Interface changes in a nanobody designed against a GNAT family acetyltransferase

The target was a GNAT family acetyltransferase from Bacillaceae: MSYVIKKEVPSFEQFAALHEASGLHKSKKGNYTKEQLFEAAANSWFRVGIYDNEQLIAFGRMISDGIYQALICDVMVDPSYQNKGLGKQIIQELLTKCQESGIESIQLFAAKGKHHFYKKLGFQEREEDAPGMSLVM

The starting nanobody, numbered sequentially rather than by antibody convention, was: QLQLVESGGGLVQAGGSLRLSCTASGSSFAMGWFRQGPGKEREFVAVILIVLEITQYVDSVKGRFTISRDNAKNTLYLQMNSLKSEDTAVYYCAAKKNSGSREFEYWGKGTRVTVSS

In silico complex, binder last:
């Protein structure tokens, strides 16, 4: 693989370019500036990026207490780099960090159309009588 | 209903190597190896998450044992190098069907490994 995996915070320009390309901003995240979204990513407990030279082409981050729970957020793969296993690699890096930290409860909210990707990696939907719950202010 | 069959155990001299195999009758989220030495409780040795290929080992075997999988044969391996007398045990293959399980639900009958000095 010619791509490089880094755990450091990307530059704002690298993050913003990937975020724009991925289309992740098309829902209620339109209420936040790219600078605010980058700040959230920079302040995350853990993040990982995959780079083609200087270009960030895949990214993922986690919110965690560092003890027993983690929430995976902002898994993004540049559309020009789809079907190369980059999403799986991001999840592998995130889960390895959880394993090293003793975190056993890992959650995420799958983007529309992505639930099969996560199911193939071993994530399960919650029980029908114990759903995830959300509220939009 | 997942069946696990171990093989590859035997007698080996200290410093030697052995490869254990475990054939599974179906798919699972994780597979691993446990062992039970004479007069001891069964202990964790190694695990691999099948799709993610993330591995974990007990500290006493790190650098000497390698867990791996042949997906085409639905077979789990444990390569054991630099064997010590302390590694003498019955080795059990185990599986978790789904990620939500806290315990390994399926177990093989075990294969005996004896390391002689």
């Amino acid at each position: 693989m010619s791509y490089v995996i880094k755990k450091e915070v990307p530059s704002f320009e690298q993050f913003a370019a990937l975020h724009e390309a991925s289309g992740l901003h098309k829902s209620k995240k339109g209420n936040y500036t790219k600078e605010q979204l980058f700040e959230a990513a920079a302040n995350s407990w853990f993040r990982v990026g995959i780079y083609d030279n200087e270009q960030l082409i895949a990214f993922g981050r986690m919110i965690s207490d560092g003890i027993y729970q983690a929430l995976i957020c902002d898994v993004m793969v540049d559309p020009s780099y789809q079907n190369k296993g980059l999403g799986k690699q991001i999840i592998q890096e995130l889960l390895t960090k959880c394993q090293e930290s003793g975190i056993e409860s890992i959650q995420l909210f799958a983007a529309k159309g992505k639930h099969h990707f996560y199911k193939k990696l071993g994530f399960q939907e919650r029980e029908e009588d114990a759903p995830g719950m959300s509220l939009v202010m | 209903q997942l069946q696990l069959v171990e093989s590859g155990g035997g007698l080996v001299q200290a410093g030697g190597s052995l490869r254990l195999s475990c054939t599974a009758s179906g798919s699972s989220f994780a597979m691993g190896w446990f062992r039970q030495g004479p007069g001891k409780e069964r202990e964790f040795v190694a695990v691999i998450l099948i799709v993610l290929e993330i591995t974990q080992y007990v500290d006493s075997v790190k650098g000497r044992f390698t867990i791996s999988r042949d997906n085409a044969k639905n077979t789990l391996y444990l390569q054991m190098n630099s064997l010590k007398s302390e590694d003498t045990a019955v080795y059990y293959c185990a599986a978790k069907k789904n990620s939500g399980s806290r315990e390994f639900e399926y177990w093989g009958k075990g294969t005996r490994v004896t390391v002689s000095s």

All effects on binding described here were predicted from computed structures, and none was measured experimentally.

The first mutant changed nanobody leucine 52 to tyrosine and glutamine 56 to serine. Leu52 had rested against target Leu95 and Leu121, its backbone hydrogen-bonded to Gln92, while Gln56 lay against target Gln99. The modelled interface deteriorated sharply. No reliable binding arrangement emerged, possibly because tyrosine fitted poorly against the two target leucines.

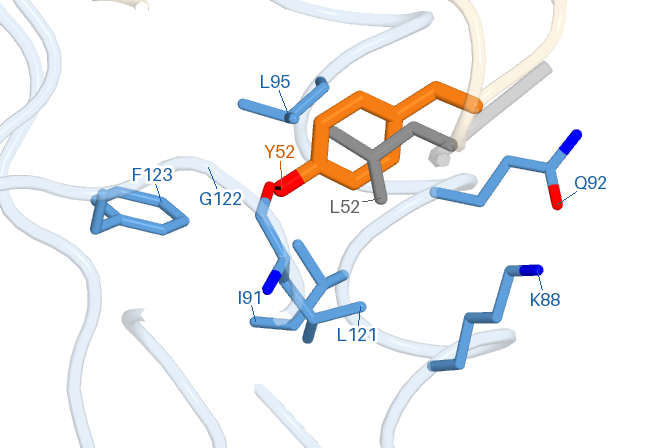
Leucine 52 (gray) to tyrosine (orange), with target residues including Gln92, Leu95 and Leu121 in blue. Only one of the repeated predictions is pictured each time, with dashes for its possible hydrogen bonds; a bond that most other predictions lack is treated as absent in the text.

Next came valine 51 to alanine and isoleucine 54 to leucine. Val51 had contacted target Leu121 and hydrogen-bonded through its backbone to Lys88; Ile54 had touched target Leu95. This mutant outperformed the start in silico and became the template, the base for subsequent changes. Ala51 kept both contacts, Leu54 additionally reached target Gln92, and nanobody Glu53 formed a salt bridge with target Lys88. These additions plausibly outweighed a lost hydrogen bond from the nanobody's Thr55 backbone to target Gln99.

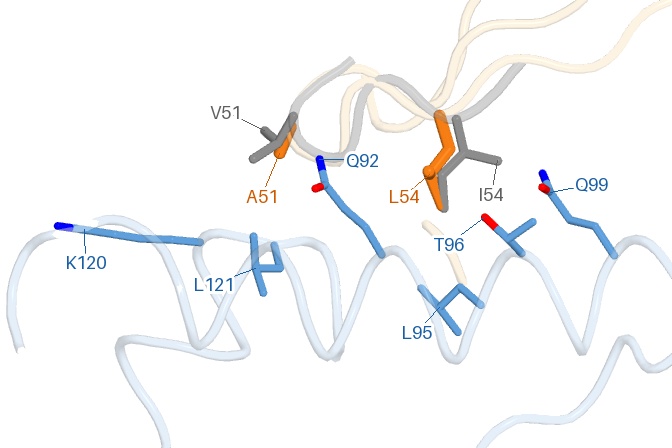
Valine 51 to alanine and isoleucine 54 to leucine, with target Gln92, Leu95 and Leu121.

Leucine 52 to methionine was paired with serine 99 to threonine. Leu52 had adjoined the two target leucines, and Ser99 had hydrogen-bonded to target Gln124 and the Gly122 backbone. The predicted loss was large. The nanobody could not be placed with confidence, suggesting that at least one site was sensitive even to modest differences in shape.

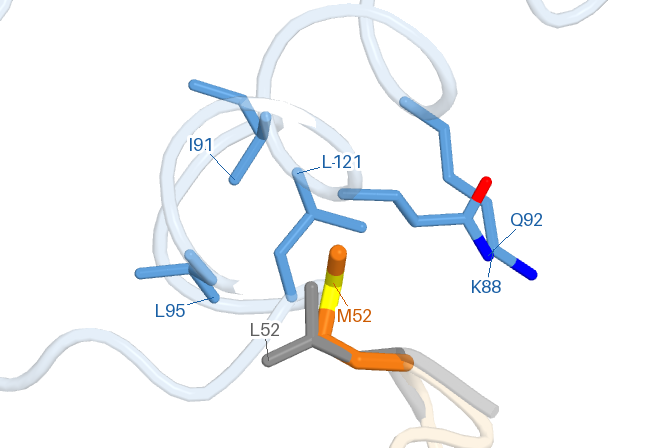
Leucine 52 to methionine, beside target Leu95 and Leu121.

Phenylalanine 29 to tryptophan and glutamine 56 to leucine replaced residues that lay against target Gly122 and grazed target Gln99, respectively. The pair was predicted to be severely damaging. No dependable complex was obtained, so crowding by the larger ring remained only a possibility.

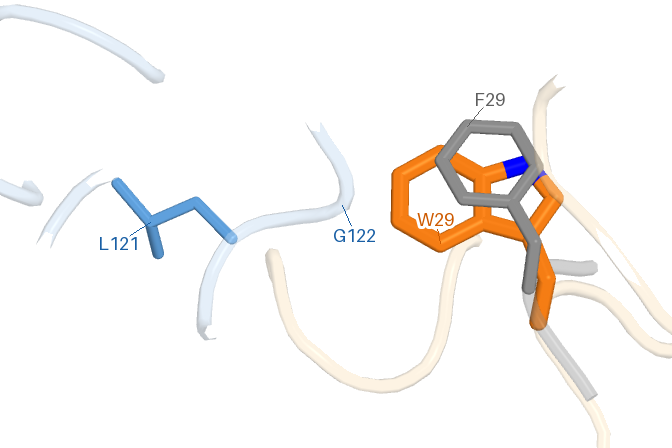
Phenylalanine 29 to tryptophan, near target Leu121 and Gly122.

Another mutant carried leucine 49 to tyrosine and glycine 100 to leucine. Leu49 had skimmed target Gln99, and the Gly100 backbone had hydrogen-bonded to target Gln124. The modelled interface improved, and both changes entered the template. Tyr49 stayed peripheral, Leu100 traded the hydrogen bond for packing against Gln124, and nanobody Thr55 regained its bond to Gln99. Leucine may have covered surface that glycine, lacking a side chain, left exposed.

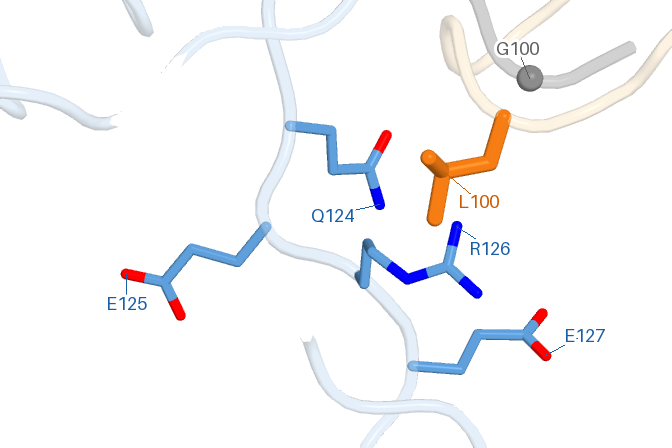
Glycine 100 to leucine, alongside target Gln124 and Arg126.

Glutamine 56 to tyrosine accompanied asparagine 98 to leucine. Gln56 had scarcely reached target Gln99, whereas Asn98 sat against target Gln124. The mutant greatly underperformed the template in silico. Tyr56 met target Thr96 and Gln99, and Leu98 met target Gly122 and Gln124. Despite further new contacts, nanobody Ala51 left target Leu121, and nanobody Thr55 and Ser99 lost hydrogen bonds to Gln99 and Gly122, respectively. The new packing apparently came at its neighbours' expense.

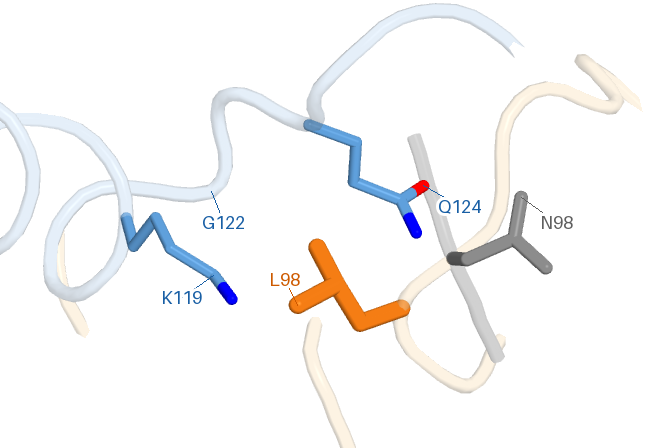
Asparagine 98 to leucine, with target Gly122 and Gln124.

Phenylalanine 29 to lysine was combined with serine 101 to glutamine. Phe29 had contacted target Gly122, while Ser101 had no consistent partner. A predicted gain made this the new template. Lys29 retained the Gly122 contact and hydrogen-bonded to target Gln124, and nanobody Asn98 switched from packing to hydrogen bonding with that glutamine. Since Gln101 remained unengaged, lysine's polar tip was the likelier contributor, although it was not tested alone.

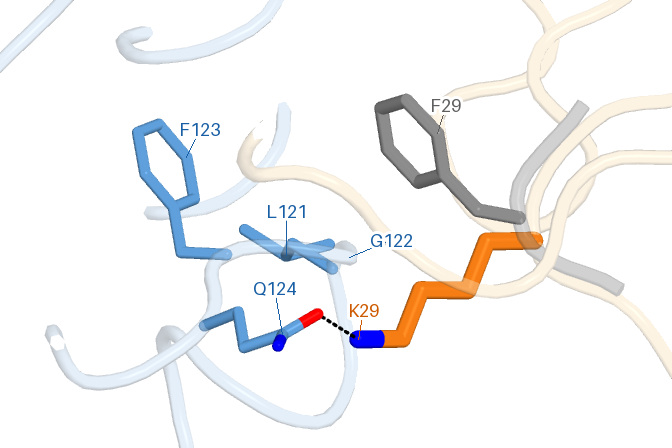
Phenylalanine 29 to lysine, beside target Gly122 and Gln124.

Tyrosine 49 to leucine and leucine 54 to serine followed. Tyr49 had brushed target Gln99, and Leu54 had leaned on target Gln92 and Leu95. These changes were expected to hurt considerably. Leu49 only grazed Leu95, and Ser54 only grazed Gln92 and Gln99, although nanobody Leu52 gained contact with target Ile91. Serine was probably too small and polar to cover this helix surface.

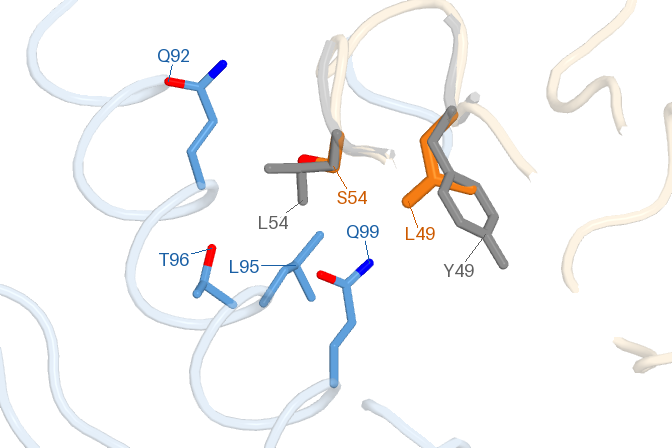
Tyrosine 49 to leucine and leucine 54 to serine, with target Gln92, Leu95 and Gln99.

The next changes were threonine 55 to serine and serine 99 to aspartate. Thr55 by then only skimmed target Gln99, while Ser99 hydrogen-bonded to target Gly122 and Gln124. A steep predicted loss resulted, with no credible placement of the nanobody. Unlike serine, charged aspartate cannot donate a side-chain hydrogen bond, which may have mattered beside the target backbone.

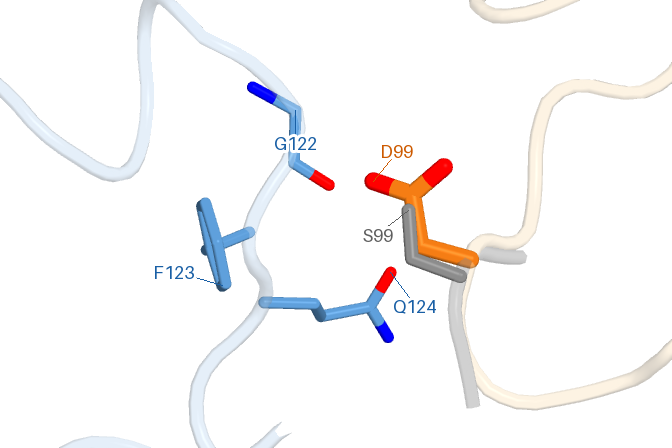
Serine 99 to aspartate, near target Gly122, Phe123 and Gln124.

Leucine 52 to asparagine and leucine 54 to isoleucine altered two nanobody residues that both contacted target Gln92 and Leu95. The modelled interface deteriorated markedly. Asn52 hydrogen-bonded to the target Leu121 backbone instead of packing against that residue, and Ile54 lay against target Leu95, Thr96 and Gln99. Both bonds to target Lys88 disappeared, as did nanobody Lys29's contact with Gly122. A new polar bond seemed a poor substitute for the original hydrophobic fit.

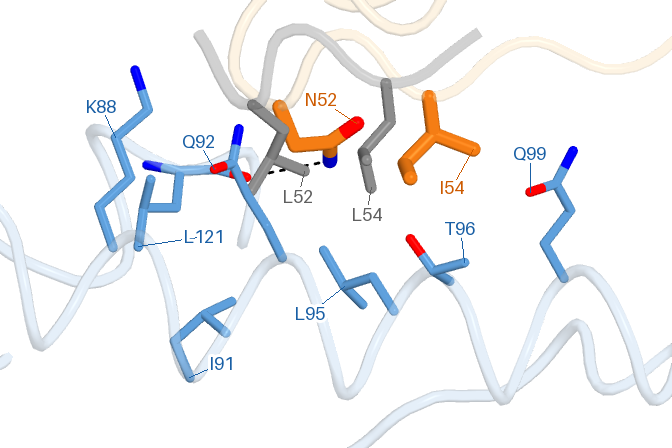
Leucine 52 to asparagine and leucine 54 to isoleucine, with target Lys88, Leu95 and Leu121.

Leucine 100 to glutamine came with arginine 102 to histidine. In the template, Leu100 lay across target Gln124 and Arg126, and Arg102 formed a salt bridge with target Glu104. In silico, the mutant underperformed by a wide margin. Gln100 hydrogen-bonded to the backbone of target Gln124 and Glu125 but left Arg126, while His102 merely rested against Glu104. The added bonds presumably could not repay the lost packing and charge pairing.

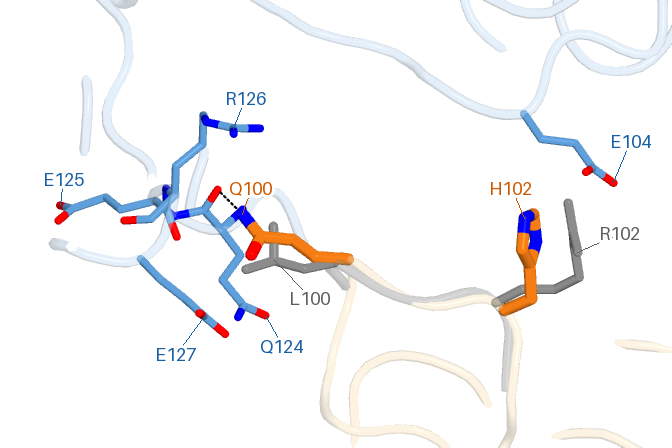
Leucine 100 to glutamine and arginine 102 to histidine, with target Glu104, Gln124 and Arg126.

Leucine 52 to tyrosine was then joined by glutamine 56 to leucine. Leu52 had nestled against target Leu95 and Leu121, and Gln56 had brushed target Gln99. The combination was predicted to be highly damaging. The nanobody docked differently, with Tyr52 on target Leu121 and Gly122 and Leu56 on target Gln92 and Leu95, perhaps because the original arrangement could not accommodate the ring.

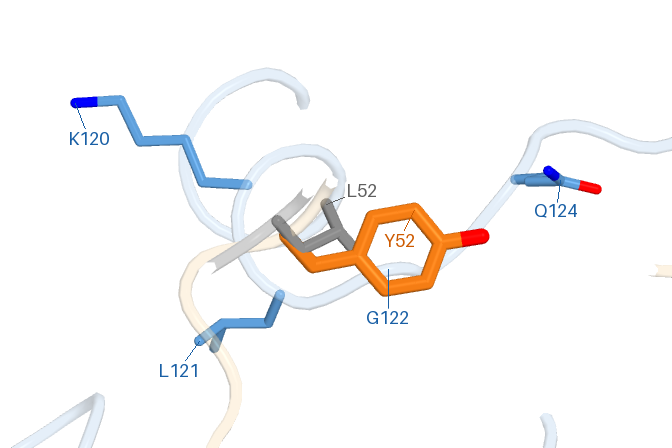
Leucine 52 to tyrosine near target Leu121 and Gly122, with the template superimposed on the mutant's pose.

Leucine 54 to isoleucine and glutamine 56 to tyrosine were made together. Leu54 had contacted target Gln92 and Leu95, while Gln56 hardly reached target Gln99. The outcome was a predicted loss. Ile54 kept the same partners and Tyr56 settled against Gln99, so the contacts did not explain the result.

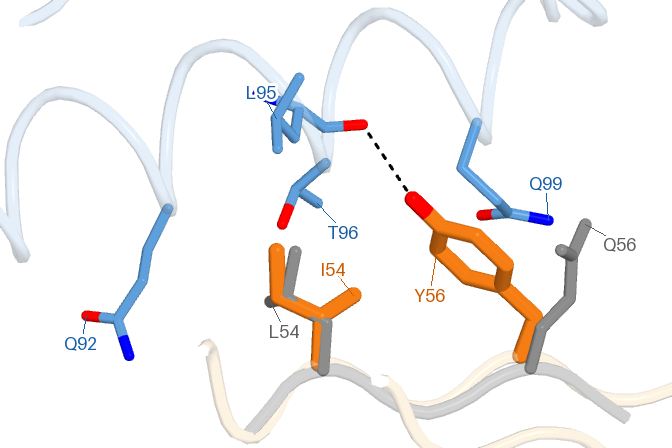
Leucine 54 to isoleucine and glutamine 56 to tyrosine, along target Gln92, Leu95 and Gln99.

Leucine 52 to glycine and arginine 102 to aspartate replaced the nanobody's partners for the target leucine pair and target Glu104, respectively. The modelled interface deteriorated severely. The nanobody shifted, and Gly52 made only backbone hydrogen bonds, to target Gln92 and Leu121. Nanobody Leu100 reached Glu104, but Asp102 had no stable partner, Lys29 lost both contacts and Ala51 lost its bond to target Lys88. Lost hydrophobic packing and repulsion between the acids could both have contributed.

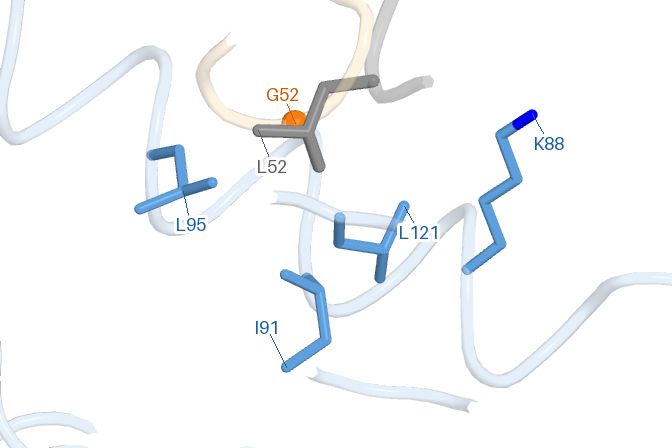
Leucine 52 to glycine, beside target Leu95 and Leu121.

A further mutant combined leucine 52 to phenylalanine with serine 99 to histidine. Leu52 had engaged target Gln92, Leu95 and Leu121, and Ser99 had bonded to target Gly122 and Gln124. The changes were expected to hurt badly. No trustworthy complex emerged, consistent with either ring being too bulky for its site.

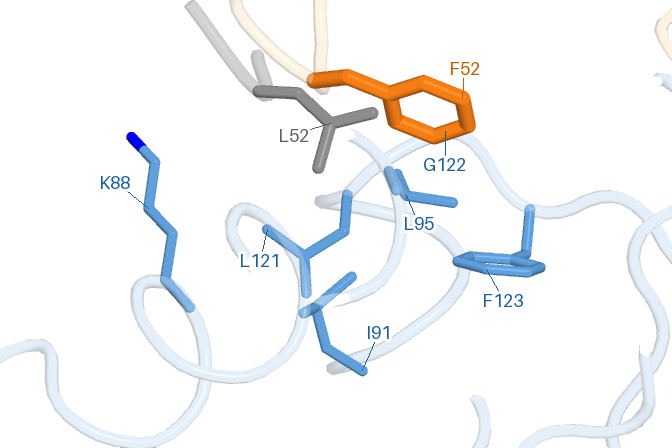
Leucine 52 to phenylalanine, among target Ile91, Leu95 and Leu121.

Asparagine 98 to leucine was tried with phenylalanine 104 to tyrosine. Asn98 had hydrogen-bonded to target Gln124, whereas nanobody Phe104 made no lasting target contact. This mutant underperformed the template in silico. Tyr104 remained unengaged, Leu98 only grazed Gln124, and nanobody Lys29 also lost its bond there, suggesting that the polar contacts around this glutamine supported one another.

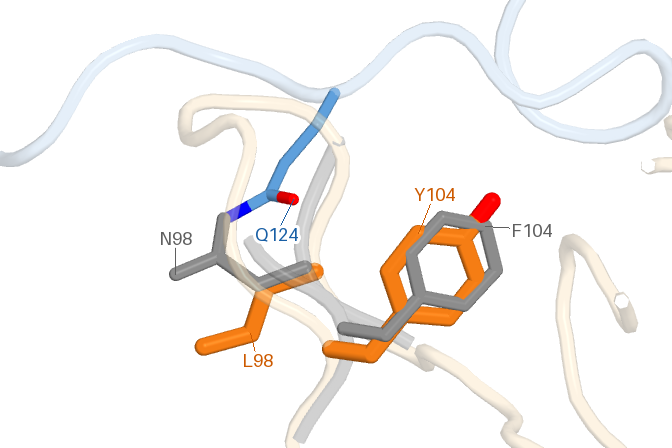
Asparagine 98 to leucine and phenylalanine 104 to tyrosine, with target Gln124.

Tyrosine 49 to aspartate was coupled with leucine 100 to aspartate. Tyr49 had lightly touched target Gln99, and Leu100 had covered target Gln124 and Arg126. The predicted loss was large, and the nanobody's placement became uncertain. Despite the nearby target arginine, short charged side chains may have been too costly to shield from water.

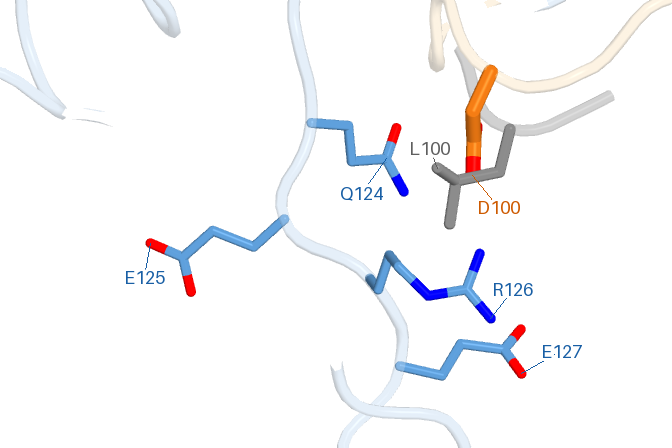
Leucine 100 to aspartate near target Gln124 and Arg126, with the mutant superimposed on the template's pose.

The best design, which far outperformed the start in silico, carried Lys29, Tyr49, Ala51, Leu54, Leu100 and Gln101 and had a confidently modelled interface: QLQLVESGGGLVQAGGSLRLSCTASGSSKAMGWFRQGPGKEREFVAVIYIALELTQYVDSVKGRFTISRDNAKNTLYLQMNSLKSEDTAVYYCAAKKNSLQREFEYWGKGTRVTVSS

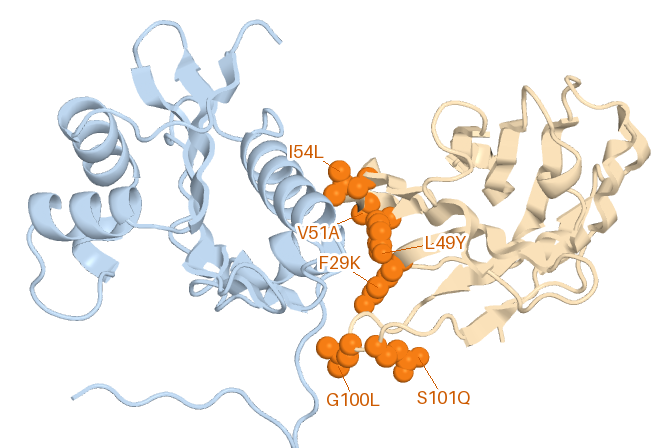
The final complex, with the target pale blue, the nanobody pale orange and side chains differing from the start as orange spheres.

Because changes came in pairs, preferences at single positions remained inferences. Against the target helices, the predictions favored leucines at nanobody positions 52 and 54, together covering target Gln92, Leu95 and Leu121, with a small Ala51 and an acidic Glu53 engaging target Lys88. At the target loops, they favored hydrogen-bonding nanobody residues (Lys29, Asn98 and a compact Ser99) around Gly122 and Gln124, a hydrophobic Leu100 across target Gln124 and Arg126, and a positive Arg102 opposite target Glu104. They disfavored every mutant that replaced nanobody Leu52, Gln56 or Ser99, as well as those placing serine at 54, leucine at 98, tryptophan at 29 or a polar residue at 100, or removing the arginine at 102.